# Fitting a minibinder to the fal1 helicase

A tyrosine, with its broad ring and polar tip, stands near the end of a helix in the ATP-binding domain of fal1, an ATP-dependent RNA helicase from Aspergillus oryzae. That domain is our target, and our binder is a helical protein of 68 residues.

Target sequence: IVQICKGRDTIAQAQSGTGKTATFSISILQVIDTVVRESQALVLSPTRELATQIQSVIMALGDYMNVQCHACIGGTNIGEDIRKLDYGQHVVSGTPGRVADMIRRRHLRTRHIKMLVLDEADELLNRGFREQIYDVYRYLPPATQVVVVSATLPYDVLDMTTKFMTDPVRV

Starting binder: MDKEEIRKEFKEVMKAYKKLREYLEENEDLFDRFISYVAKFVEAPKDGEKKKAIEALKEQLKAAKEKQ

Backbone model:
């Protein structure tokens, strides 16, 4: 857990819960520069409910800093996503398809992204988000810290980590 | 304590955490305990429970500062 805060690429084998969410959320808040109103951390999760829950945790923890966090999820009015992203967000939590779409439409700018979190990575791949995750990753700066949280580490998850991560710490 | 006071006190907790960050990150047991109380603060449904979590966080940070 502490390795995330030290800026290491990290593979965390654990079920996602409030404690794990709090850990990577604090790490995100430590790298955010609130003066820069552009996305600096991105969290991908397999469901709209999880993405919204993550957004709520980040907002609760970041309220003292006036952090802007938007839940960028599918199945909702895309105009809201566009408006929030054009306004400027420090953190985006979302499902891979909608996030990739917003990046392609240039409403989610990636030049300041410092951290990518893949929460429930095994479920992300089970739901068929592999290509969309790769699409998102390709737009990110090379120095982006990658954090993978997953209950299980099947070959597909481990293969993905070899492509996204450098010398990861496994916790 | 009202919501604004809770916000201000949590802000002070996070400021104190920033000053002790390197020490806490080197002492994983202390870091894990601090994180557990942050999680309790986030999960607390009522202001009274949030206040209890804040006091626990302050105690963790005070203890860490004295050991630094």
């Amino acid at each position: 857990i502490v390795q995330i805060c030290k800026g290491r690429d990290t593979i965390a084998q654990a079920q996602s819960g409030t404690g794990k969410t709090a850990t990577f959320s604090i790490s995100i808040l430590q790298v955010i520069d609130t003066v820069v109103r552009e996305s600096q951390a991105l969290v991908l999760s397999p469901t709209r409910e999880l993405a919204t829950q993550i957004q709520s945790v980040i907002m609760a923890l970041g309220d003292y800093m006036n952090v802007q966090c938007h839940a960028c999820i599918g199945g909702t009015n895309i105009g809201e996503d566009i408006r929030k992203l054009d306004y400027g967000q420090h953190v985006v939590s979302g499902t891979p398809g909608r996030v990739a779409d917003m990046i392609r439409r240039r409403h989610l700018r990636t030049r300041h992204i410092k951290m990518l979190v893949l929460d429930e990575a095994d479920e992300l791949l089970n739901r068929g988000f592999r290509e969309q995750i790769y699409d998102v990753y390709r737009y990110l700066p090379p120095a982006t810290q990658v954090v993978v949280v997953s209950a299980t580490l099947p070959y597909d998850v481990l293969d993905m980590t070899t492509k996204f991560m450098t010398d990861p710490v496994r916790v | 304590m009202d919501k604004e006071e809770i916000r201000k006190e949590f802000k002070e907790v996070m400021k104190a955490y920033k000053k002790l960050r390197e020490y806490l990150e080197e002492n994983e047991d202390l870091f894990d305990r601090f994180i557990s109380y942050v999680a309790k603060f986030v999960e607390a449904p009522k202001d009274g429970e949030k206040k209890k979590a804040i006091e626990a966080l302050k105690e963790q940070l005070k203890a860490a500062k004295e050991k630094q």

All structures and binding outcomes here are computed, and none has been measured. Each round makes mutations in the parent sequence, meaning the best binder so far, and is judged against it.

## Round 1

What happens with R7K/E25D, which preserves both charges on helix 1?

Prediction: essentially no change. Neither the starting binder nor the variant settles into a reliable position on the target, so we learn little about these side chains. The parent sequence stays.

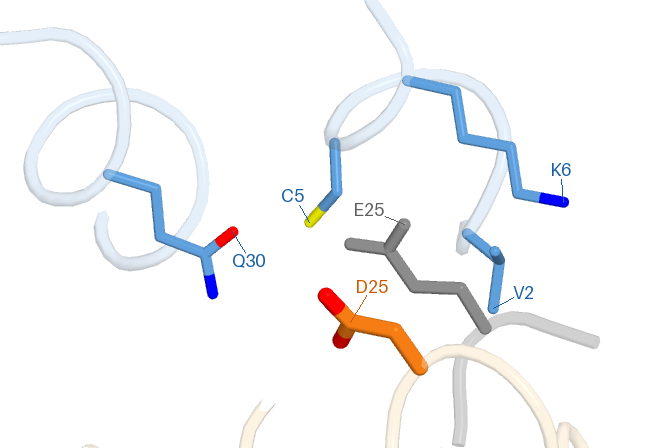
E25D near target V2, C5, K6 and Q30, with the old side chain gray, the new one orange and target residues blue. These views use one predicted model apiece and draw its polar contacts as dashes; some don't hold up in repeat predictions, and the text doesn't count them.

## Round 2

How does K15R/A39V, on helices 1 and 2, fare?

Prediction: a large gain. The binder now has a defined placement, with its V39 against target T18, while R15 finds no lasting partner. Valine's extra methyl groups plausibly help seat helix 2, though neither mutation is tested alone. Both are carried forward.

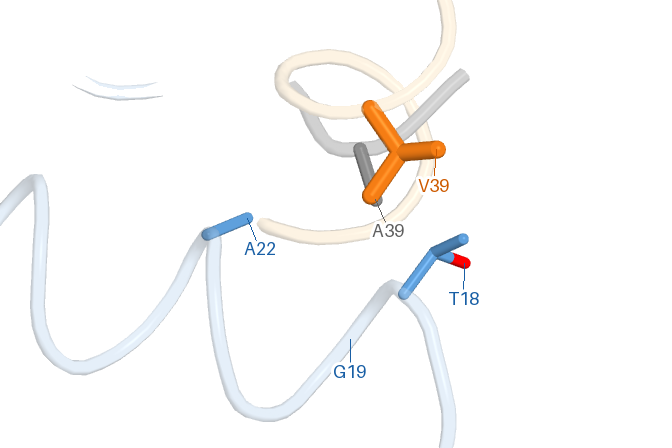
A39V with target T18, G19 and A22.

## Round 3

What comes of I6V/K11Q on helix 1, with L57M on helix 3?

Prediction: a gain. Binder K11 only grazes target Y64, M65 and N66, whereas Q11 hydrogen-bonds to the backbone of Y64, our tyrosine. Binder position 6 touches Y64 before and after, and position 57 remains without a steady partner. Elsewhere, binder K3 meets Y64 and binder R7 bonds to the backbone of target D63. Helix 1 seems better secured, and all three mutations join the parent sequence.

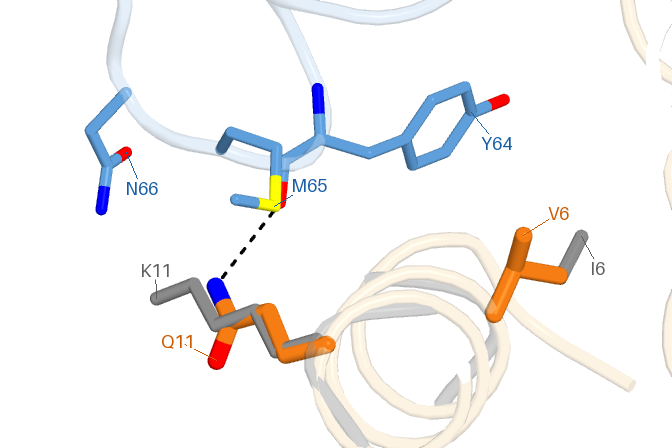
K11Q and I6V with target Y64, M65 and N66.

## Round 4

Where does V42F/D47S, on helices 2 and 3, take us?

Prediction: a large loss, and no dependable binding position remains. In the parent sequence, V42 nestles against target V57, A60 and L61, while D47 merely brushes target Y64. A phenyl ring may be too bulky for that hydrophobic patch. Both mutations are dropped.

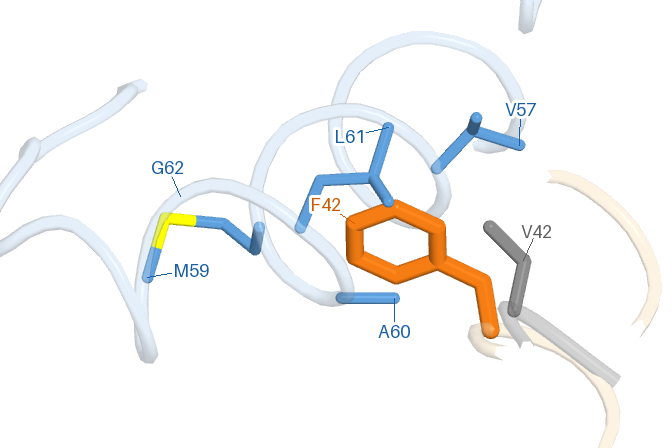
V42F laid onto the parent's pose, with target V57, A60 and L61.

## Round 5

What about R7Q/Y17N/E22D, all on helix 1?

Prediction: the loss is large, and the binder's placement becomes uncertain. Binder R7 lies along target Y64 and hydrogen-bonds to target N66 and the D63 backbone. Binder Y17 covers target I26 and Q30, while E22 has no steady partner. The shorter replacements at 7 and 17 may lack the reach, so the parent sequence stands.

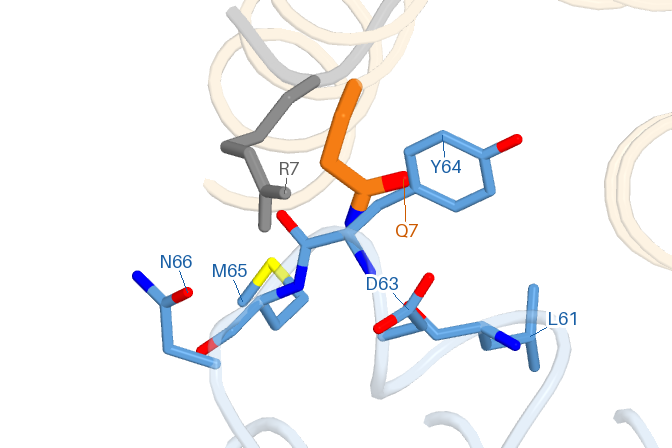
R7Q laid onto the parent's pose, with target D63, Y64 and N66.

## Round 6

How does helix 1 respond to Q11L/M14V?

Prediction: a large loss. Leucine's side chain cannot make binder Q11's hydrogen bond to the target Y64 backbone, and it rests on target M65 instead. Binder M14 spans target I26, Q30 and M65, but valine reaches only M65. Binder F10 also loses Y64, and R21 its bond to the target I4 backbone, suggesting that the whole helix shifts. We keep neither mutation.

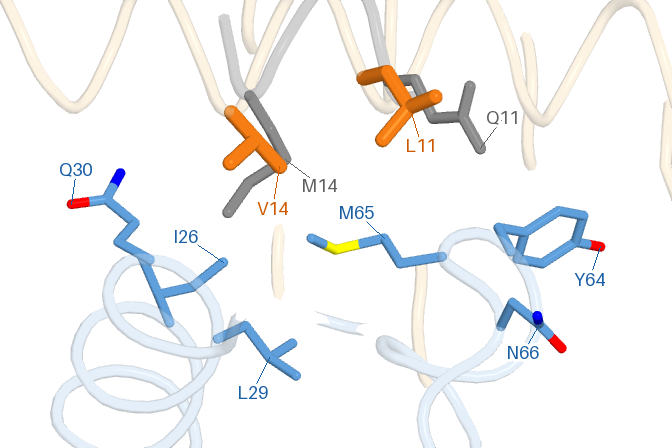
M14V and Q11L with target I26, Q30, Y64 and M65.

## Round 7

What follows from E26F/F31T/K50R, one mutation per helix?

Prediction: a large loss, with no trustworthy arrangement of the complex. In the parent sequence, F31 lies against target Q3 and T23, K50 leans on target Y64, and E26 has no regular contact. Threonine offers much less surface than a ring, but the other mutations could matter as much. All are discarded.

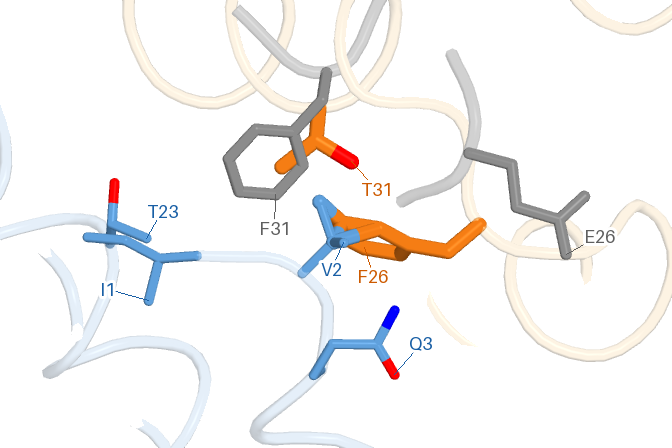
F31T and E26F with target I1, V2, Q3 and T23.

## Round 8

What is the effect of D32S/I54V, on helices 2 and 3?

Prediction: this pair brings a gain. Binder D32 has no steady contact, whereas S32 sits against target I1; a small, neutral residue may suit that hydrophobic neighbor better than a carboxylate. Position 54 stays out of regular contact, and the backbone of binder M14 gains a hydrogen bond to target Q30. Both mutations enter the parent sequence, with the credit unresolved.

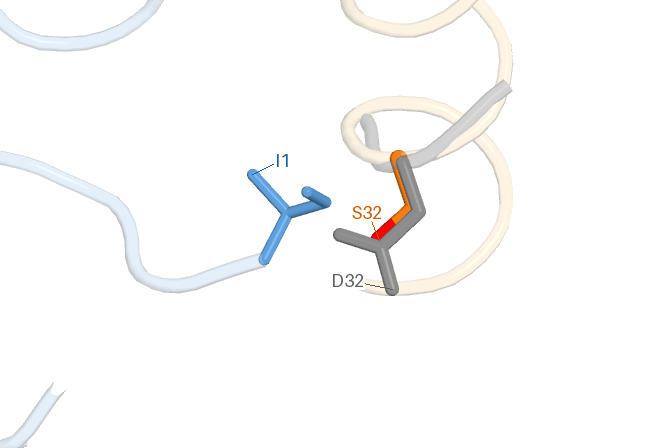
D32S with target I1.

## Round 9

How does M14Y/K18L on helix 1 do alongside S32R on helix 2?

Prediction: a large loss, leaving the docking unresolved. Binder M14 fits among target I26, L29, Q30 and M65, where a rigid tyrosine may be hard to accommodate. Given round 6, methionine's length and flexibility both seem useful. Arginine also puts bulk and charge where binder S32 meets target I1, while binder K18 only skims target Q30. Nothing is kept.

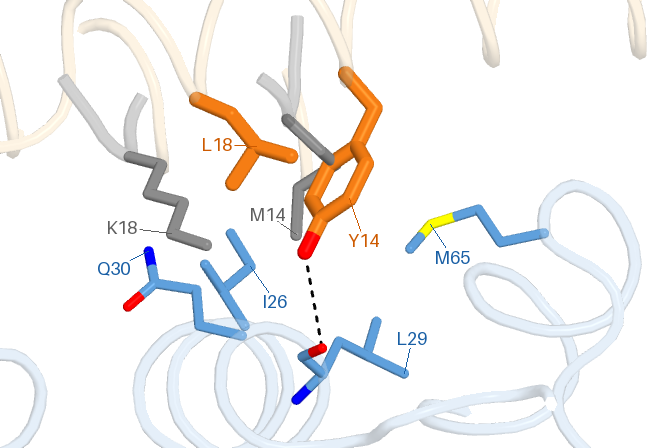
M14Y and K18L with target I26, L29, Q30 and M65.

## Round 10

And F10Y/Y17V on helix 1, with K50I on helix 3?

Prediction: a large loss, with the binder no longer reliably placed. Binder F10 sits among target L61, Y64 and M65, where an added hydroxyl could be buried without a partner. The shorter residues at 17 and 50 may also forfeit target I26, Q30 and Y64. The parent sequence remains.

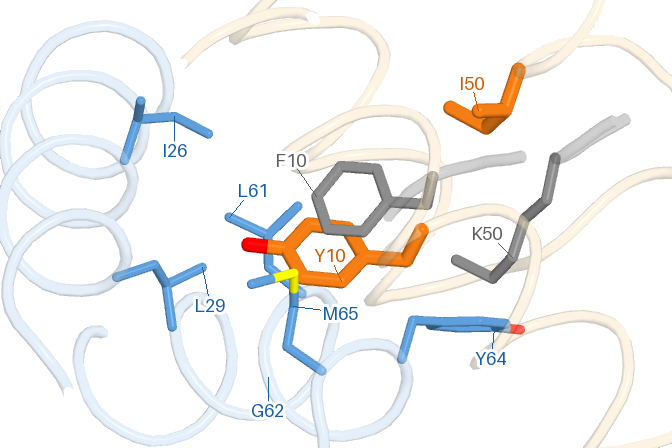
F10Y and K50I laid onto the parent's pose, with target L61, Y64 and M65.

## Round 11

What does R21K/L24I/E25Q do at the far end of helix 1?

Prediction: a loss. Binder R21 hydrogen-bonds to target S27 and the I4 backbone; lysine, with fewer donors, retains only the contact with target K6. Binder I24 loses leucine's backbone bond to target Q3. Binder Q25 keeps its own backbone bond to Q3 and gains the I4 backbone, but gives up glutamate's contacts with target C5 and K6. The polar network appears weaker, and the variant is set aside.

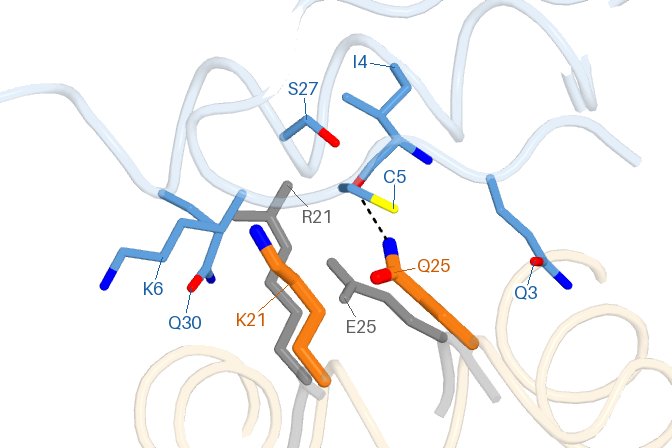
E25Q and R21K with target Q3, I4, C5, K6 and S27.

## Round 12

How does R21Q/K50T, on helices 1 and 3, compare?

Prediction: here the loss is large, and no convincing complex emerges. Glutamine may be too short to bridge target I4 and S27 as binder R21 does, and threonine may miss target Y64, which binder K50 touches. Either could be responsible, and neither is retained.

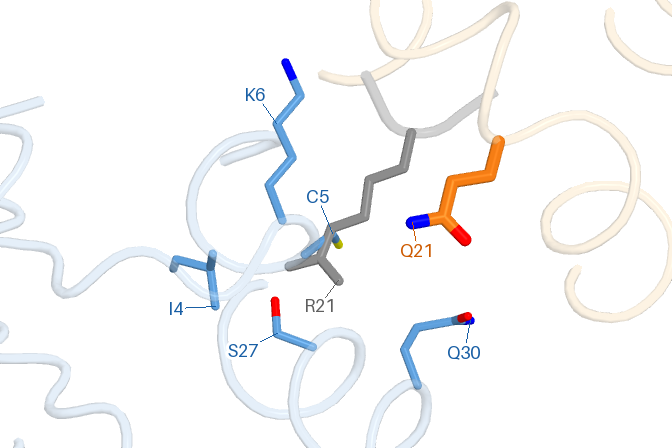
R21Q with target I4, K6 and S27.

## Round 13

What should we expect from V6M/Y17H on helix 1?

Prediction: a large loss. Binder M6 touches target Y64 just as valine does. Binder H17 hydrogen-bonds to target Q30 but lacks tyrosine's contact with I26. Binder K3, M14 and R21 also lose target Y64, L29 and I4, respectively. The new bond apparently cannot pay for these changes, so the parent sequence holds.

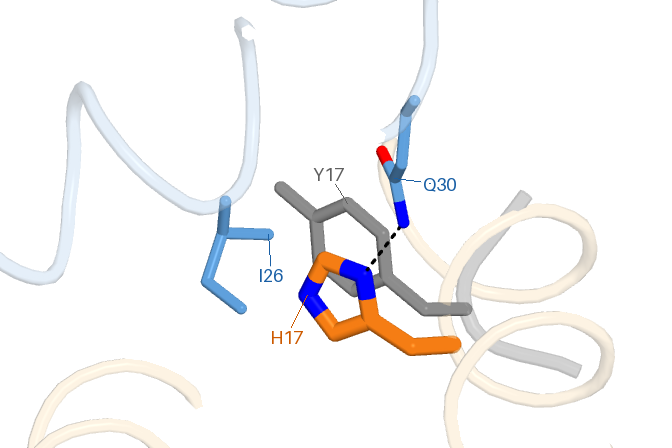
Y17H with target I26 and Q30.

## Round 14

What results from L24F/F41M, on helices 1 and 2?

Prediction: a large loss. Binder M41 retains phenylalanine's partners, target L61 and Y64, though perhaps with a looser fit. Binder position 24 loses its backbone bond to target Q3, Y17 loses target Q30, and S32 loses target I1. The contacts do not clearly explain so steep a fall. We drop both mutations.

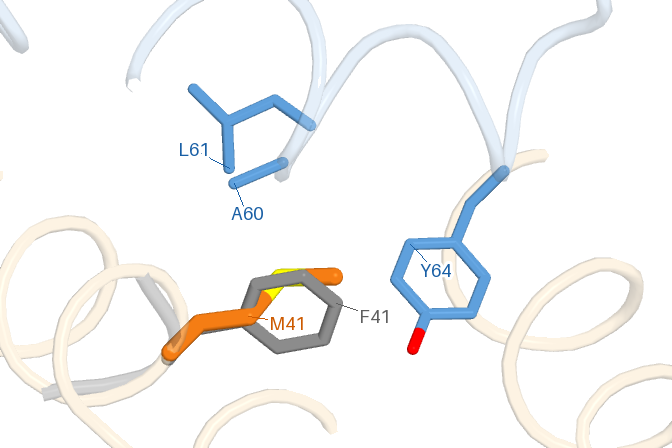
F41M with target A60, L61 and Y64.

## Round 15

Where do we land with Y17R/L24I on helix 1 and F31H on helix 2?

Prediction: about level. Binder R17 still reaches target I26, suggesting that length matters more here than an aromatic ring. Binder H31 trades phenylalanine's contacts with target I1 and T23 for a hydrogen bond to the V2 backbone, while I24 only grazes target Q3. Binder I35 picks up target A22 and T23, but R7 and R21 lose bonds to target N66 and I4. These changes may cancel, and the parent sequence stays.

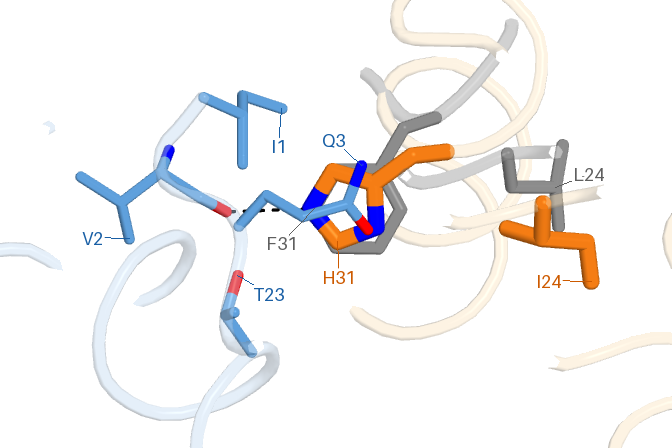
F31H and L24I with target I1, V2, Q3 and T23.

## Round 16

What happens to helix 1 with R7V/E25V?

Prediction: a large loss. Binder V7 still touches target Y64 but lacks arginine's bonds to D63 and N66. Binder V25 meets target V2 and C5, without the parent's bonds to Q3 and K6. Hydrophobic contact seems a poor substitute for these polar links, and valine also favors helices less. Neither mutation is kept.

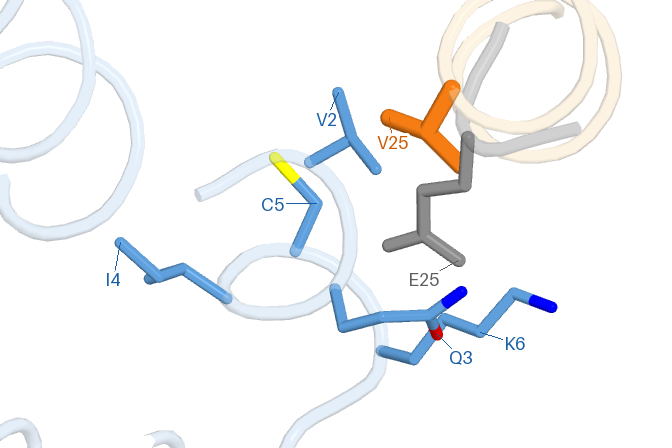
E25V with target V2, Q3, C5 and K6.

## What the target asks of a binder

The best design comes from round 8 and carries I6V/K11Q/K15R/D32S/A39V/I54V/L57M. It shows a large predicted gain over the start, with a confidently modelled interface.

Final binder: MDKEEVRKEFQEVMRAYKKLREYLEENEDLFSRFISYVVKFVEAPKDGEKKKAVEAMKEQLKAAKEKQ

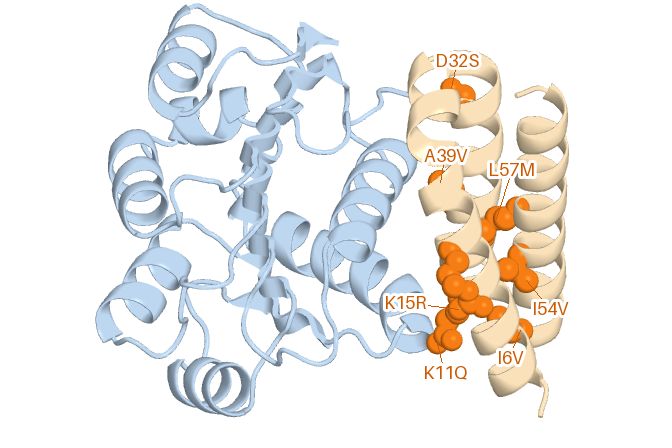
The final complex, with the target pale blue, the binder pale orange and side chains that differ from the start as orange spheres.

Because mutations come in groups, preferences at single positions are inferences. The predictions favor a hydrophobic center: binder F10 and F41 against target L61 and Y64, flexible M14 reaching target I26, L29 and M65, and compact valines at 38, 39 and 42 along target I26, T18 and A60, respectively. Binder position 17 seems to need enough length to reach target I26, as tyrosine and arginine have.

Around that center, the predictions favor polar anchors. Near target Y64, binder K3 forms a salt bridge with target D63, R7 and Q11 bond to the target backbone, and K50 flanks the ring. At the target's N-terminal loop, binder R21 and E25 supply hydrogen bonds, beside a ring at 31 and a small, neutral residue at 32.

The modelled losses advise against extra bulk at binder positions 10, 14 and 42, shorter side chains at 14, 17, 21 and 50, and hydrophobic replacements for the hydrogen-bonding residues at 7, 11 and 25.